# Side-chain swaps in a nanobody against a Bacillota cupin domain

A surface that mixes acids and bases is difficult to complement, because a side chain that pairs with one charge may be repelled by the next. This site on a cupin domain-containing protein from Bacillota poses that problem, with glutamate, arginine and lysine lying among nonpolar side chains and exposed loop backbone.

Target sequence: MVKRPEDMRKESIHELKGGRGTIELEHFFEEEDFCGKGRLYGISIIHPGDSIGMHRHEGEQEAYFILEGEAHYNDNGREVQLNPGDFTLCRDGESHAIANQGDTDLKYVAMIMYT

Starting nanobody (VHH): QVQLVETGGGLVQPGGSLRLSCTASGFAIQLYVMRWVRQAPGKGLEWLSGIKGRRDYTTYADSVKGRFTISRDNAKNTLYLQMNSLQPDDTAVYFCAAEDEDYSLGYYYVDQYQYWGQGTQVTVSS

A model of the two together, with the target as the first chain:
Amino acid sequence: MVKRPEDMRKESIHELKGGRGTIELEHFFEEEDFCGKGRLYGISIIHPGDSIGMHRHEGEQEAYFILEGEAHYNDNGREVQLNPGDFTLCRDGESHAIANQGDTDLKYVAMIMYT
Amino acid sequence: QVQLVETGGGLVQPGGSLRLSCTASGFAIQLYVMRWVRQAPGKGLEWLSGIKGRRDYTTYADSVKGRFTISRDNAKNTLYLQMNSLQPDDTAVYFCAAEDEDYSLGYYYVDQYQYWGQGTQVTVSS
């Protein structure tokens, strides 16, 4: 299967995890593609000033890979700036948050795997 | 339109067992994070257990681990809590709650849970 950007299912989530604004998702996988092993694999887009709130993963882990823009990332209470090419993993039982404090869109690959 | 209704509470002697049920309407419980919470007289809300995802991933508070078992029957849209080895300090109103995964912050954010039942009284007394 090959999927072009225009064919990816788009989803908008307002105040995801109690964050600011609207997060745009472009899904690579639909439910059947995960084979019961996850629930998210796609592009996440966060506009300037917007964010995903601090949250804990339970029975799953989430990885980010930064494609474009700057991220203000909270790694279990430690704040760090991420740039294109940076990778994060929030493990089962850990918490994280991500915000766009820059002036251009933040885009990253997001993947949630079940543990 | 979302509704959660708990049943199965009552009076039980120390060391006894009860099984609570929570029947949901307006959504499929398989698609939500389901929780059990209790409130003892004069106390705050205490999270007890959760179940989520297609694989029924379960979690328990240390205070009930080994004594309580959460489960659900997705075909009946019903959540259960099996409570064994009950003691007087388990006396409380027991609630079921539900969260959409997109807005679940984690189990210890009890005051942020999205949907709640009205509760069922459990009294453990000799």
């Amino acid at each position: 299967m090959v999927k072009r950007p225009e064919d990816m299912r788009k989803e908008s989530i307002h105040e995801l995890k109690g964050g600011r604004g609207t997060i745009e998702l472009e899904h690579f996988f639909e439910e059947e593609d995960f084979c019961g092993k996850g629930r998210l694999y796609g592009i996440s887009i966060i506009h300037p000033g917007d964010s995903i709130g601090m949250h804990r993963h339970e029975g799953e882990q989430e990885a980010y890979f930064i494609l474009e823009g700057e991220a203000h990332y909270n790694d279990n209470g430690r704040e760090v700036q991420l740039n294109p090419g940076d990778f994060t993993l929030c493990r089962d039982g850990e918490s994280h948050a991500i915000a766009n404090q820059g002036d251009t869109d933040l885009k990253y690959v997001a993947m949630i795997m079940y543990t | 339109q979302v509704q959660l209704v708990e049943t199965g509470g009552g009076l039980v002697q120390p060391g006894g067992s009860l099984r609570l049920s929570c029947t949901a309407s307006g959504f499929a419980i398989q698609l939500y994070v389901m929780r059990w919470v209790r409130q003892a007289p004069g106390k705050g809300l205490e999270w007890l257990s959760g179940i989520k995802g297609r694989r029924d991933y379960t979690t328990y508070a240390d205070s009930v681990k080994g004594r309580f078992t959460i489960s659900r029957d997705n075909a009946k849209n019903t959540l259960y809590l099996q409570m064994n080895s009950l003691q007087p300090d388990d006396t409380a109103v027991y609630f079921c709650a539900a969260e959409d995964e997109d807005y679940s912050l984690g189990y210890y954010y009890v005051d942020q849970y999205q949907y709640w039942g009205q509760g069922t009284q459990v009294t453990v007394s000799s």

All structures and binding effects here are computed, and only experiments could confirm them. Numbering is sequential along each chain and follows no antibody scheme. Each candidate is made from, and compared with, the best design so far, called the parent.

## Candidate 1: D102A and Y107D

The predicted interaction between the target and the D102A/Y107D variant suffers. In the parent's CDR3 loop, Asp102 rests against target Ile13 and Leu16 and shares a backbone hydrogen bond with Lys17. Binder Tyr107 lies against target Arg56 and Glu58. The variant cannot be placed reliably, so the loss is not traceable to either swap, and the starting design remains the parent.

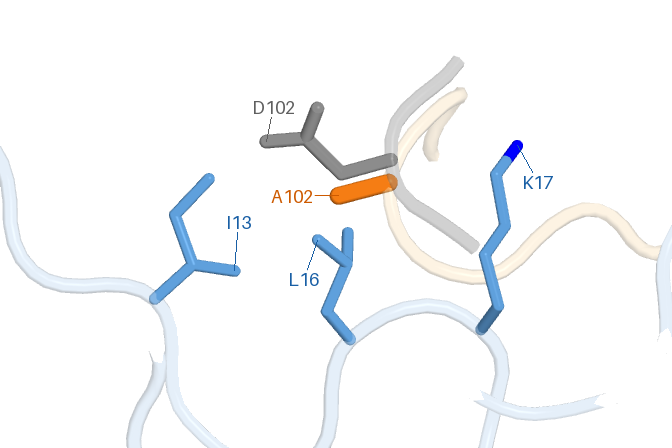
D102A beside target Ile13, Leu16 and Lys17, with the old side chain in gray, the new one in orange and target residues in blue. In every panel, a dashed line is a polar contact in that particular model; some don't hold up in repeat predictions, and the text doesn't count them.

## Candidate 2: R35P and R55G

With R35P and R55G, predicted binding weakens sharply. The parent's Arg35, in CDR1, forms a salt bridge with target Glu58, while its Arg55, in CDR2, hydrogen-bonds to the backbone of target Gly59 and leans on Tyr114. No dependable complex emerges, plausibly because neither proline nor glycine offers arginine's reach or charge. Both swaps are dropped.

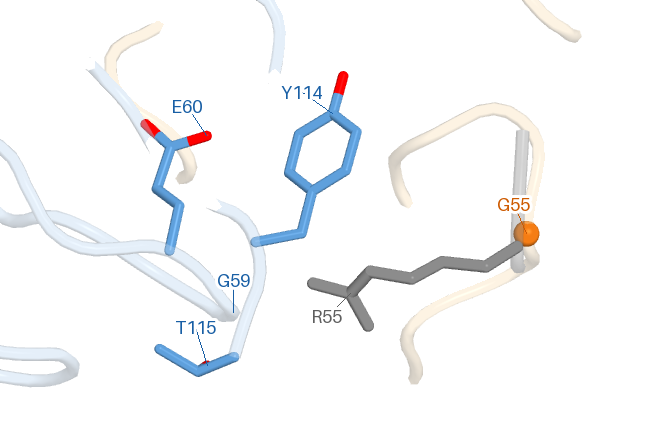
R55G, overlaid on the parent's pose, near target Gly59, Glu60 and Tyr114.

## Candidate 3: A28T and Y107D

The A28T/Y107D pair is predicted to strengthen the interaction with the target. Binder position 28, in CDR1, makes no lasting contact before or after. Asp107 gives up the tyrosine's contact with target Arg56 but still touches Glu58 and hydrogen-bonds to it through its own backbone, despite their like charges. Salt bridges from binder Arg35 to target Glu58 and from binder Lys52 to target Glu60 disappear, as does the packing of binder Glu101 against target Arg39.

These contacts do not explain the gain. Since Y107D is tolerated here, D102A becomes the likelier liability in candidate 1. Candidate 3 is the new parent.

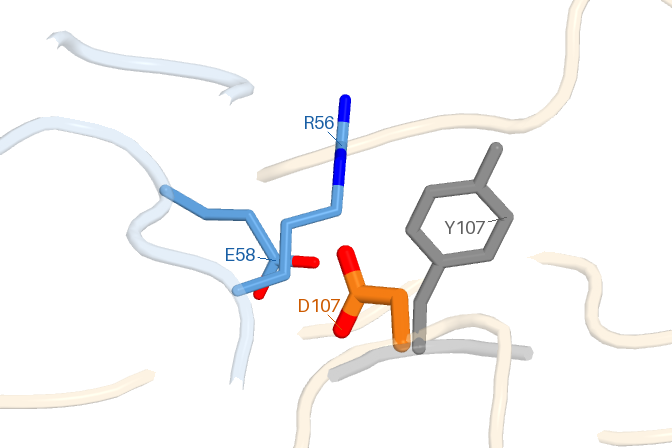
Y107D beside target Arg56 and Glu58.

## Candidate 4: R54Y and D102Y

The computed effect of R54Y and D102Y on binding is strongly detrimental. Binder Arg54, in CDR2, forms a salt bridge with target Glu31 that a neutral tyrosine cannot reproduce. At binder position 102, a ring may crowd target Ile13 and Leu16. Without a trustworthy model of the variant, either cause is possible, and the parent stands.

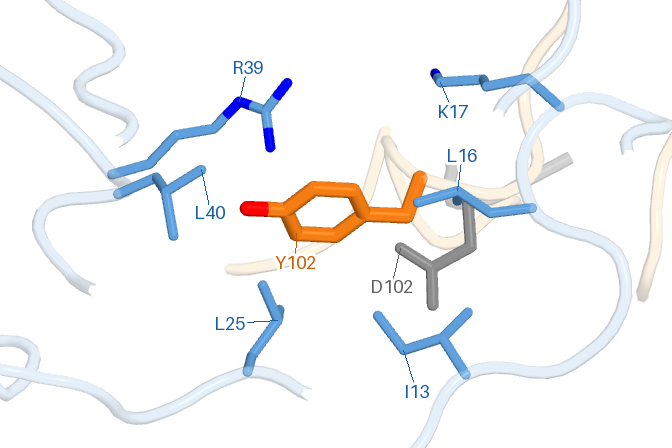
D102Y among target Ile13, Leu16, Lys17 and Arg39.

## Candidate 5: R55L and Y103L

The modelled interaction of the R55L/Y103L variant with the target suffers badly. Both original side chains hydrogen-bond to target backbone, binder Arg55 at Gly59 and binder Tyr103 at His14, and they also touch target Tyr114 and Glu15, respectively. Leucine has no polar group for such bonds, which may be why the variant finds no clear placement. Neither swap is kept.

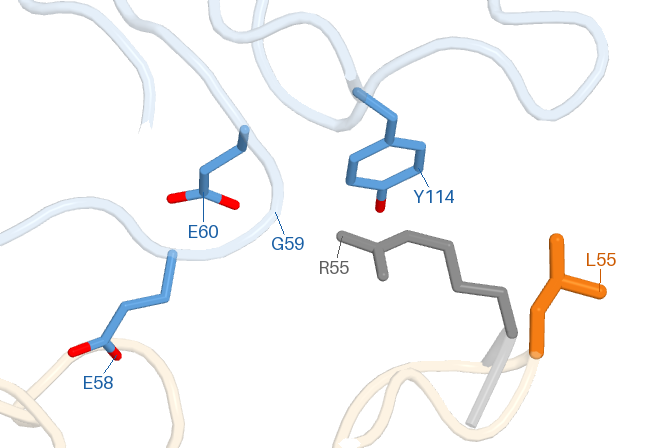
R55L, overlaid on the parent's pose, near target Glu58, Gly59 and Tyr114.

## Candidate 6: D102M and Y108S

With D102M and Y108S, binding is expected to weaken greatly. Methionine might seem a good match for target Ile13 and Leu16, and it removes an acid from beside target Glu11. However, serine lacks the ring that binder Tyr108 lays against target Arg56. The new contacts are uncertain and the two effects cannot be separated, so the parent is retained with neither swap singled out.

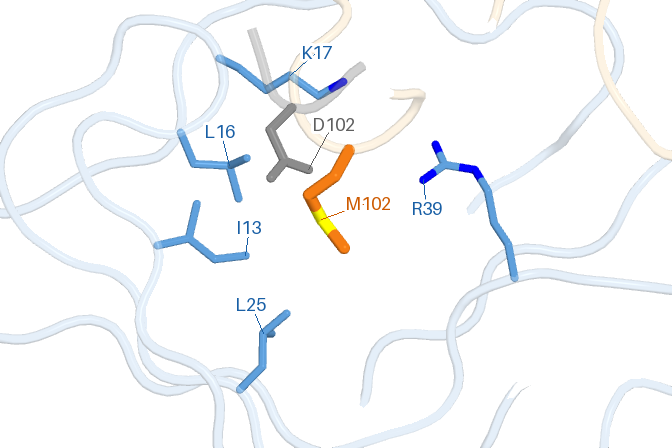
D102M among target Ile13, Leu16, Lys17 and Leu25.

## Candidate 7: Y57H and E101R

Together, Y57H and E101R markedly weaken the predicted interaction. Binder Tyr57, in CDR2, covers target Glu58 and Gly59. Binder Glu101, in CDR3, pairs with target Arg39 while sitting near target Glu60. Reversing its charge could suit Glu60 but would oppose Arg39, a plausible cost, although no reliable structure confirms it and histidine may contribute. The candidate is set aside.

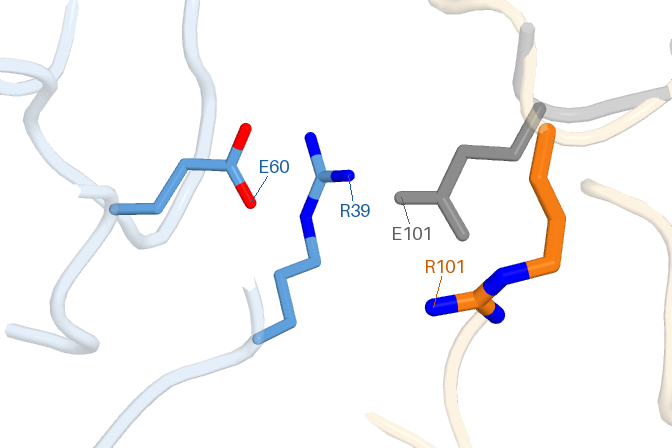
E101R, overlaid on the parent's pose, near target Arg39 and Glu60.

## Candidate 8: L105P and Y109W

The effect of L105P and Y109W on predicted binding is severely detrimental. In CDR3, binder Leu105 touches target Lys17 and shares a backbone hydrogen bond with target Arg56, whereas binder Tyr109 has no persistent partner. Proline lacks an amide hydrogen and restricts the backbone, so it may disrupt this pairing. The variant's position is unresolved, and the parent stays.

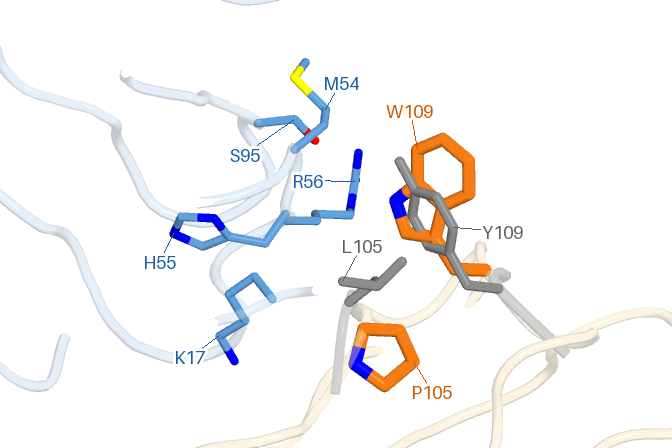
L105P and Y109W with target Lys17, Met54, His55 and Arg56.

## Candidate 9: D102W and G106R

The computed interaction between the target and the D102W/G106R variant suffers heavily. Binder Asp102 fits against target Ile13 and Leu16, and binder Gly106 only grazes target Arg56 and Glu58. Both swaps add considerable bulk, and losing glycine also limits how CDR3 can bend. Crowding is a reasonable inference, but no firm pose is available to test it. Both swaps are discarded.

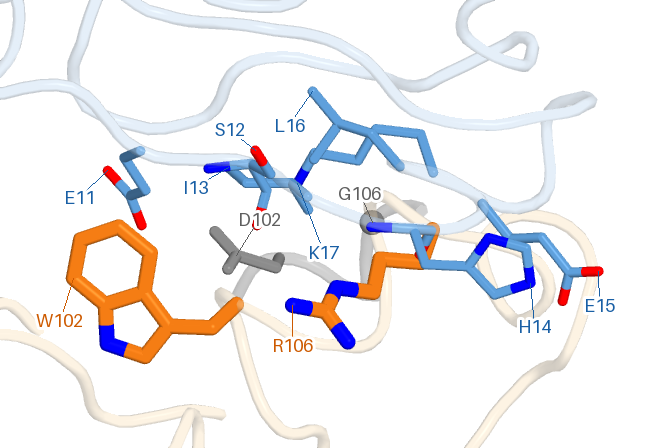
D102W and G106R, overlaid on the parent's pose, along target Glu11 through Lys17.

## Candidate 10: Y57F and D107K

With Y57F and D107K, modelled binding weakens sharply. Phenylalanine preserves the ring that binder Tyr57 sets against target Glu58 and Gly59, and lysine would appear to complement Glu58 better than binder Asp107 does. Yet the variant has no convincing placement, a result the parent's contacts do not explain. The parent is unchanged.

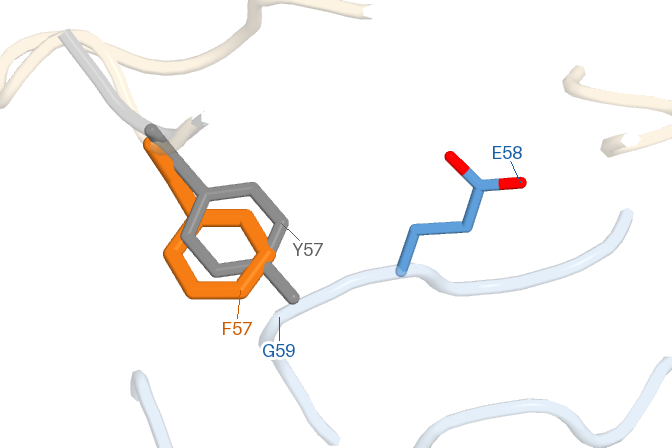
Y57F beside target Glu58 and Gly59.

## Candidate 11: R55K and D102L

The R55K/D102L pair is predicted to weaken the interaction greatly. Lysine keeps the charge of binder Arg55 but lacks its flat guanidinium group, which may matter beside target Gly59 and Tyr114. Leucine resembles binder Asp102 in shape and is nonpolar like target Ile13 and Leu16. These similarities are not enough to give a well-defined complex, and neither swap carries forward.

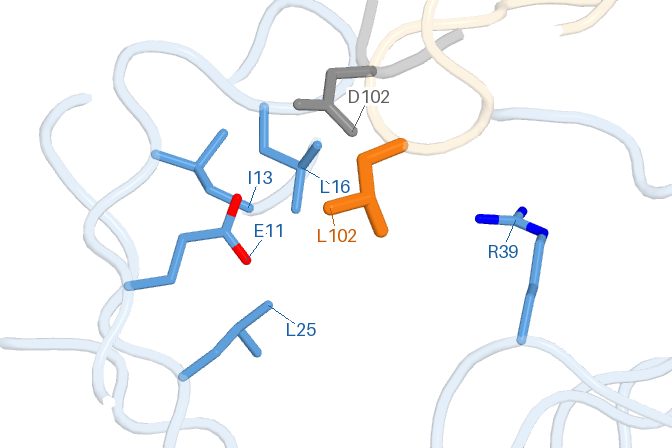
D102L among target Glu11, Ile13, Leu16 and Arg39.

## Candidate 12: E101Y and Y108G

The expected effect of E101Y and Y108G on binding is strongly detrimental. The first swap removes the charge that pairs with target Arg39, and the second removes the ring that meets target Arg56. CDR3 presumably loses its hold on these arginines, although the variant's own contacts cannot be assigned. Candidate 3 remains the parent.

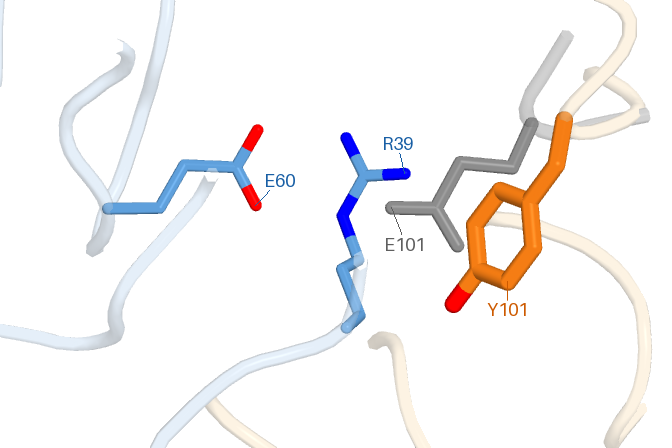
E101Y, overlaid on the parent's pose, near target Arg39 and Glu60.

## Candidate 13: L31D and G53A

The predicted interaction between the target and the L31D/G53A variant benefits. Neither binder position 31, in CDR1, nor 53, in CDR2, holds a stable target contact before or after. Elsewhere, binder Lys52 gains packing and a salt bridge with target Glu58, and binder Glu101 again lies against target Arg39. One or both swaps may therefore act indirectly, by adjusting loop shape. This candidate becomes the parent.

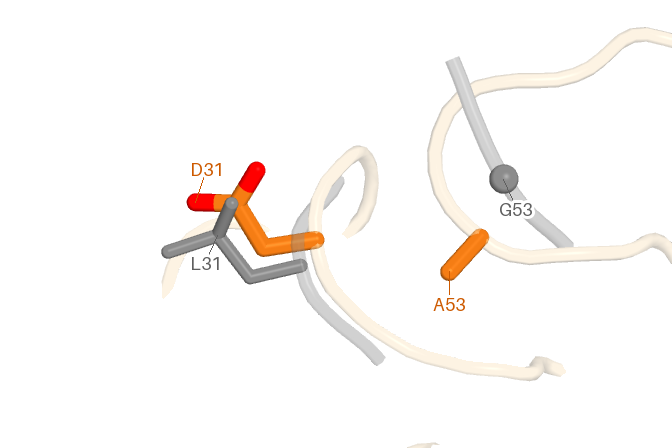
L31D and G53A, with no target residue near enough to be drawn.

## Candidate 14: R54H and L105W

With R54H and L105W, computed binding weakens severely. In this parent, binder Arg54 only brushes target Glu31, while binder Leu105 still touches target Lys17 and pairs with the backbone of Arg56. A bulky tryptophan could displace that stretch of CDR3, but the variant's geometry is uncertain and histidine may share responsibility. The swaps are not retained.

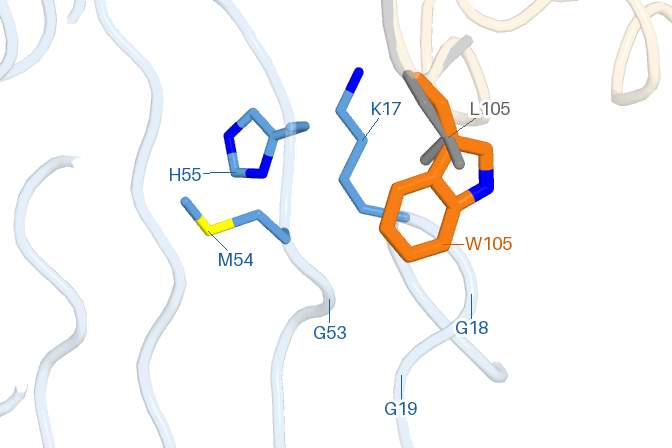
L105W, overlaid on the parent's pose, near target Lys17, Gly18, Met54 and His55.

## Candidate 15: R55N and T59R

Together, R55N and T59R greatly weaken the modelled interaction. Binder Asn55 still touches target Tyr114 but loses the hydrogen bond to the Gly59 backbone. Binder Arg59 gains packing and a salt bridge with target Glu58, which threonine scarcely reaches. The nanobody shifts, and its Lys52 leaves target Glu58 for Glu60 and Tyr114, coming close to the like charge of Arg39.

The new bridge to Glu58 thus replaces an existing one, and apparently fails to offset the lost hydrogen bond and the rearrangement. The parent stands.

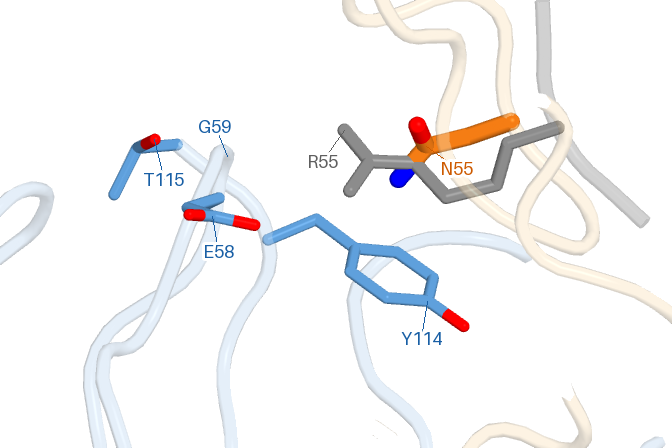
R55N near target Glu58, Gly59, Tyr114 and Thr115.

## Candidate 16: Y57N and D107R

The predicted effect of Y57N and D107R on binding is highly detrimental. Asparagine removes the ring over target Glu58 and Gly59, and arginine replaces the binder acid beside Glu58. As in candidate 10, a base at position 107 accompanies a poorly defined complex, though position 57 changes in both cases. Candidate 13 remains the parent.

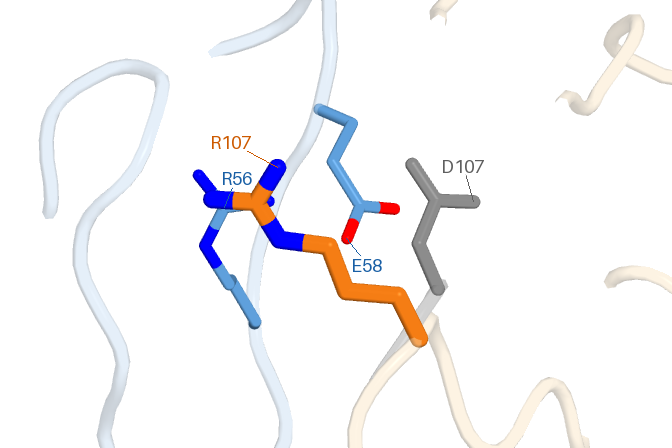
D107R, overlaid on the parent's pose, beside target Arg56 and Glu58.

## Candidate 17: Q30Y and Y57F

The computed interaction between the target and the Q30Y/Y57F variant benefits. Binder position 30, in CDR1, has no consistent contact with either side chain. Binder Phe57 covers target Glu58 and Gly59 as tyrosine does, so the hydroxyl appears dispensable, but the contacts leave the gain unexplained. Tolerance of Y57F here points to D107K as the likelier problem in candidate 10. Both swaps are kept.

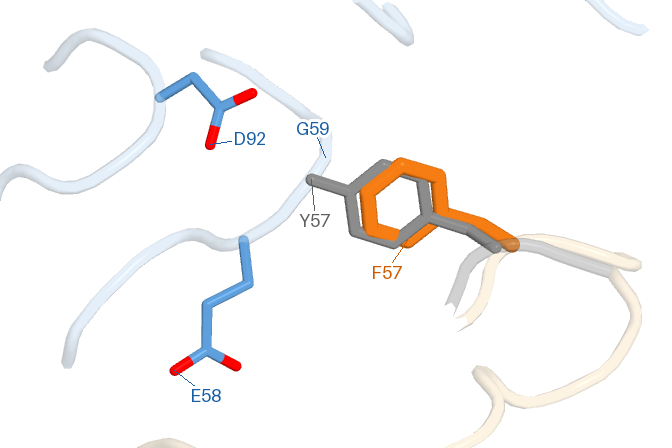
Y57F with target Glu58, Gly59 and Asp92.

## The final design and what the target favors

Candidate 17 is the best design overall and is predicted to bind far better than the start. It carries A28T, Q30Y, L31D, G53A, Y57F and Y107D, and its interface is modelled with confidence.

Final sequence: QVQLVETGGGLVQPGGSLRLSCTASGFTIYDYVMRWVRQAPGKGLEWLSGIKARRDFTTYADSVKGRFTISRDNAKNTLYLQMNSLQPDDTAVYFCAAEDEDYSLGDYYVDQYQYWGQGTQVTVSS

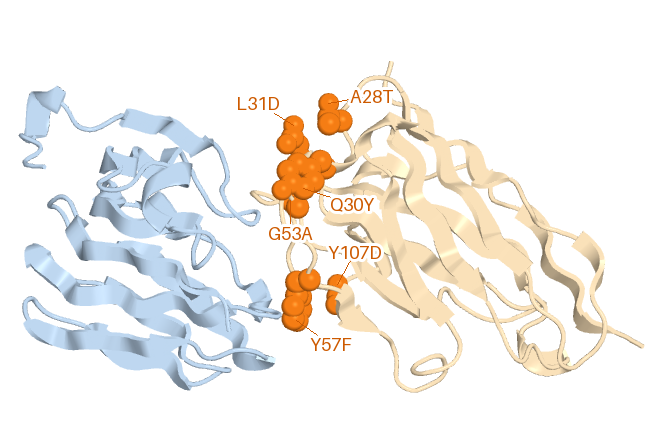
The final complex, with the target in pale blue, the binder in pale orange and side chains that differ from the start as orange spheres.

The predictions favor a CDR3 whose backbone hydrogen-bonds to target Lys17, Arg56 and Glu58. Within that loop, they favor an acid at 101 to pair with target Lys17 and Arg39, a compact aspartate at 102 against target Ile13 and Leu16, and tyrosine at 103 to reach the backbone of target His14. Leucine at 105 and an aromatic ring at 108 supply packing against target Lys17 and Arg56, respectively.

In CDR2, the preferred residues are arginine at 54 for target Glu31, arginine at 55 for target Gly59 and Tyr114, and phenylalanine or tyrosine at 57 over target Glu58 and Gly59. Every improved candidate also alters a position without steady target contact, so the surroundings of the interface deserve attention.

The predictions argue against replacing binder Arg55, Glu101 or Asp102, shrinking Tyr108, or placing proline or tryptophan at 105 or a base at 107. Because all swaps come in pairs, these single-position preferences remain inferences. On this mixed-charge surface, preserving backbone hydrogen bonds and loop fit appears to be a better guide than matching each nearby charge with its opposite.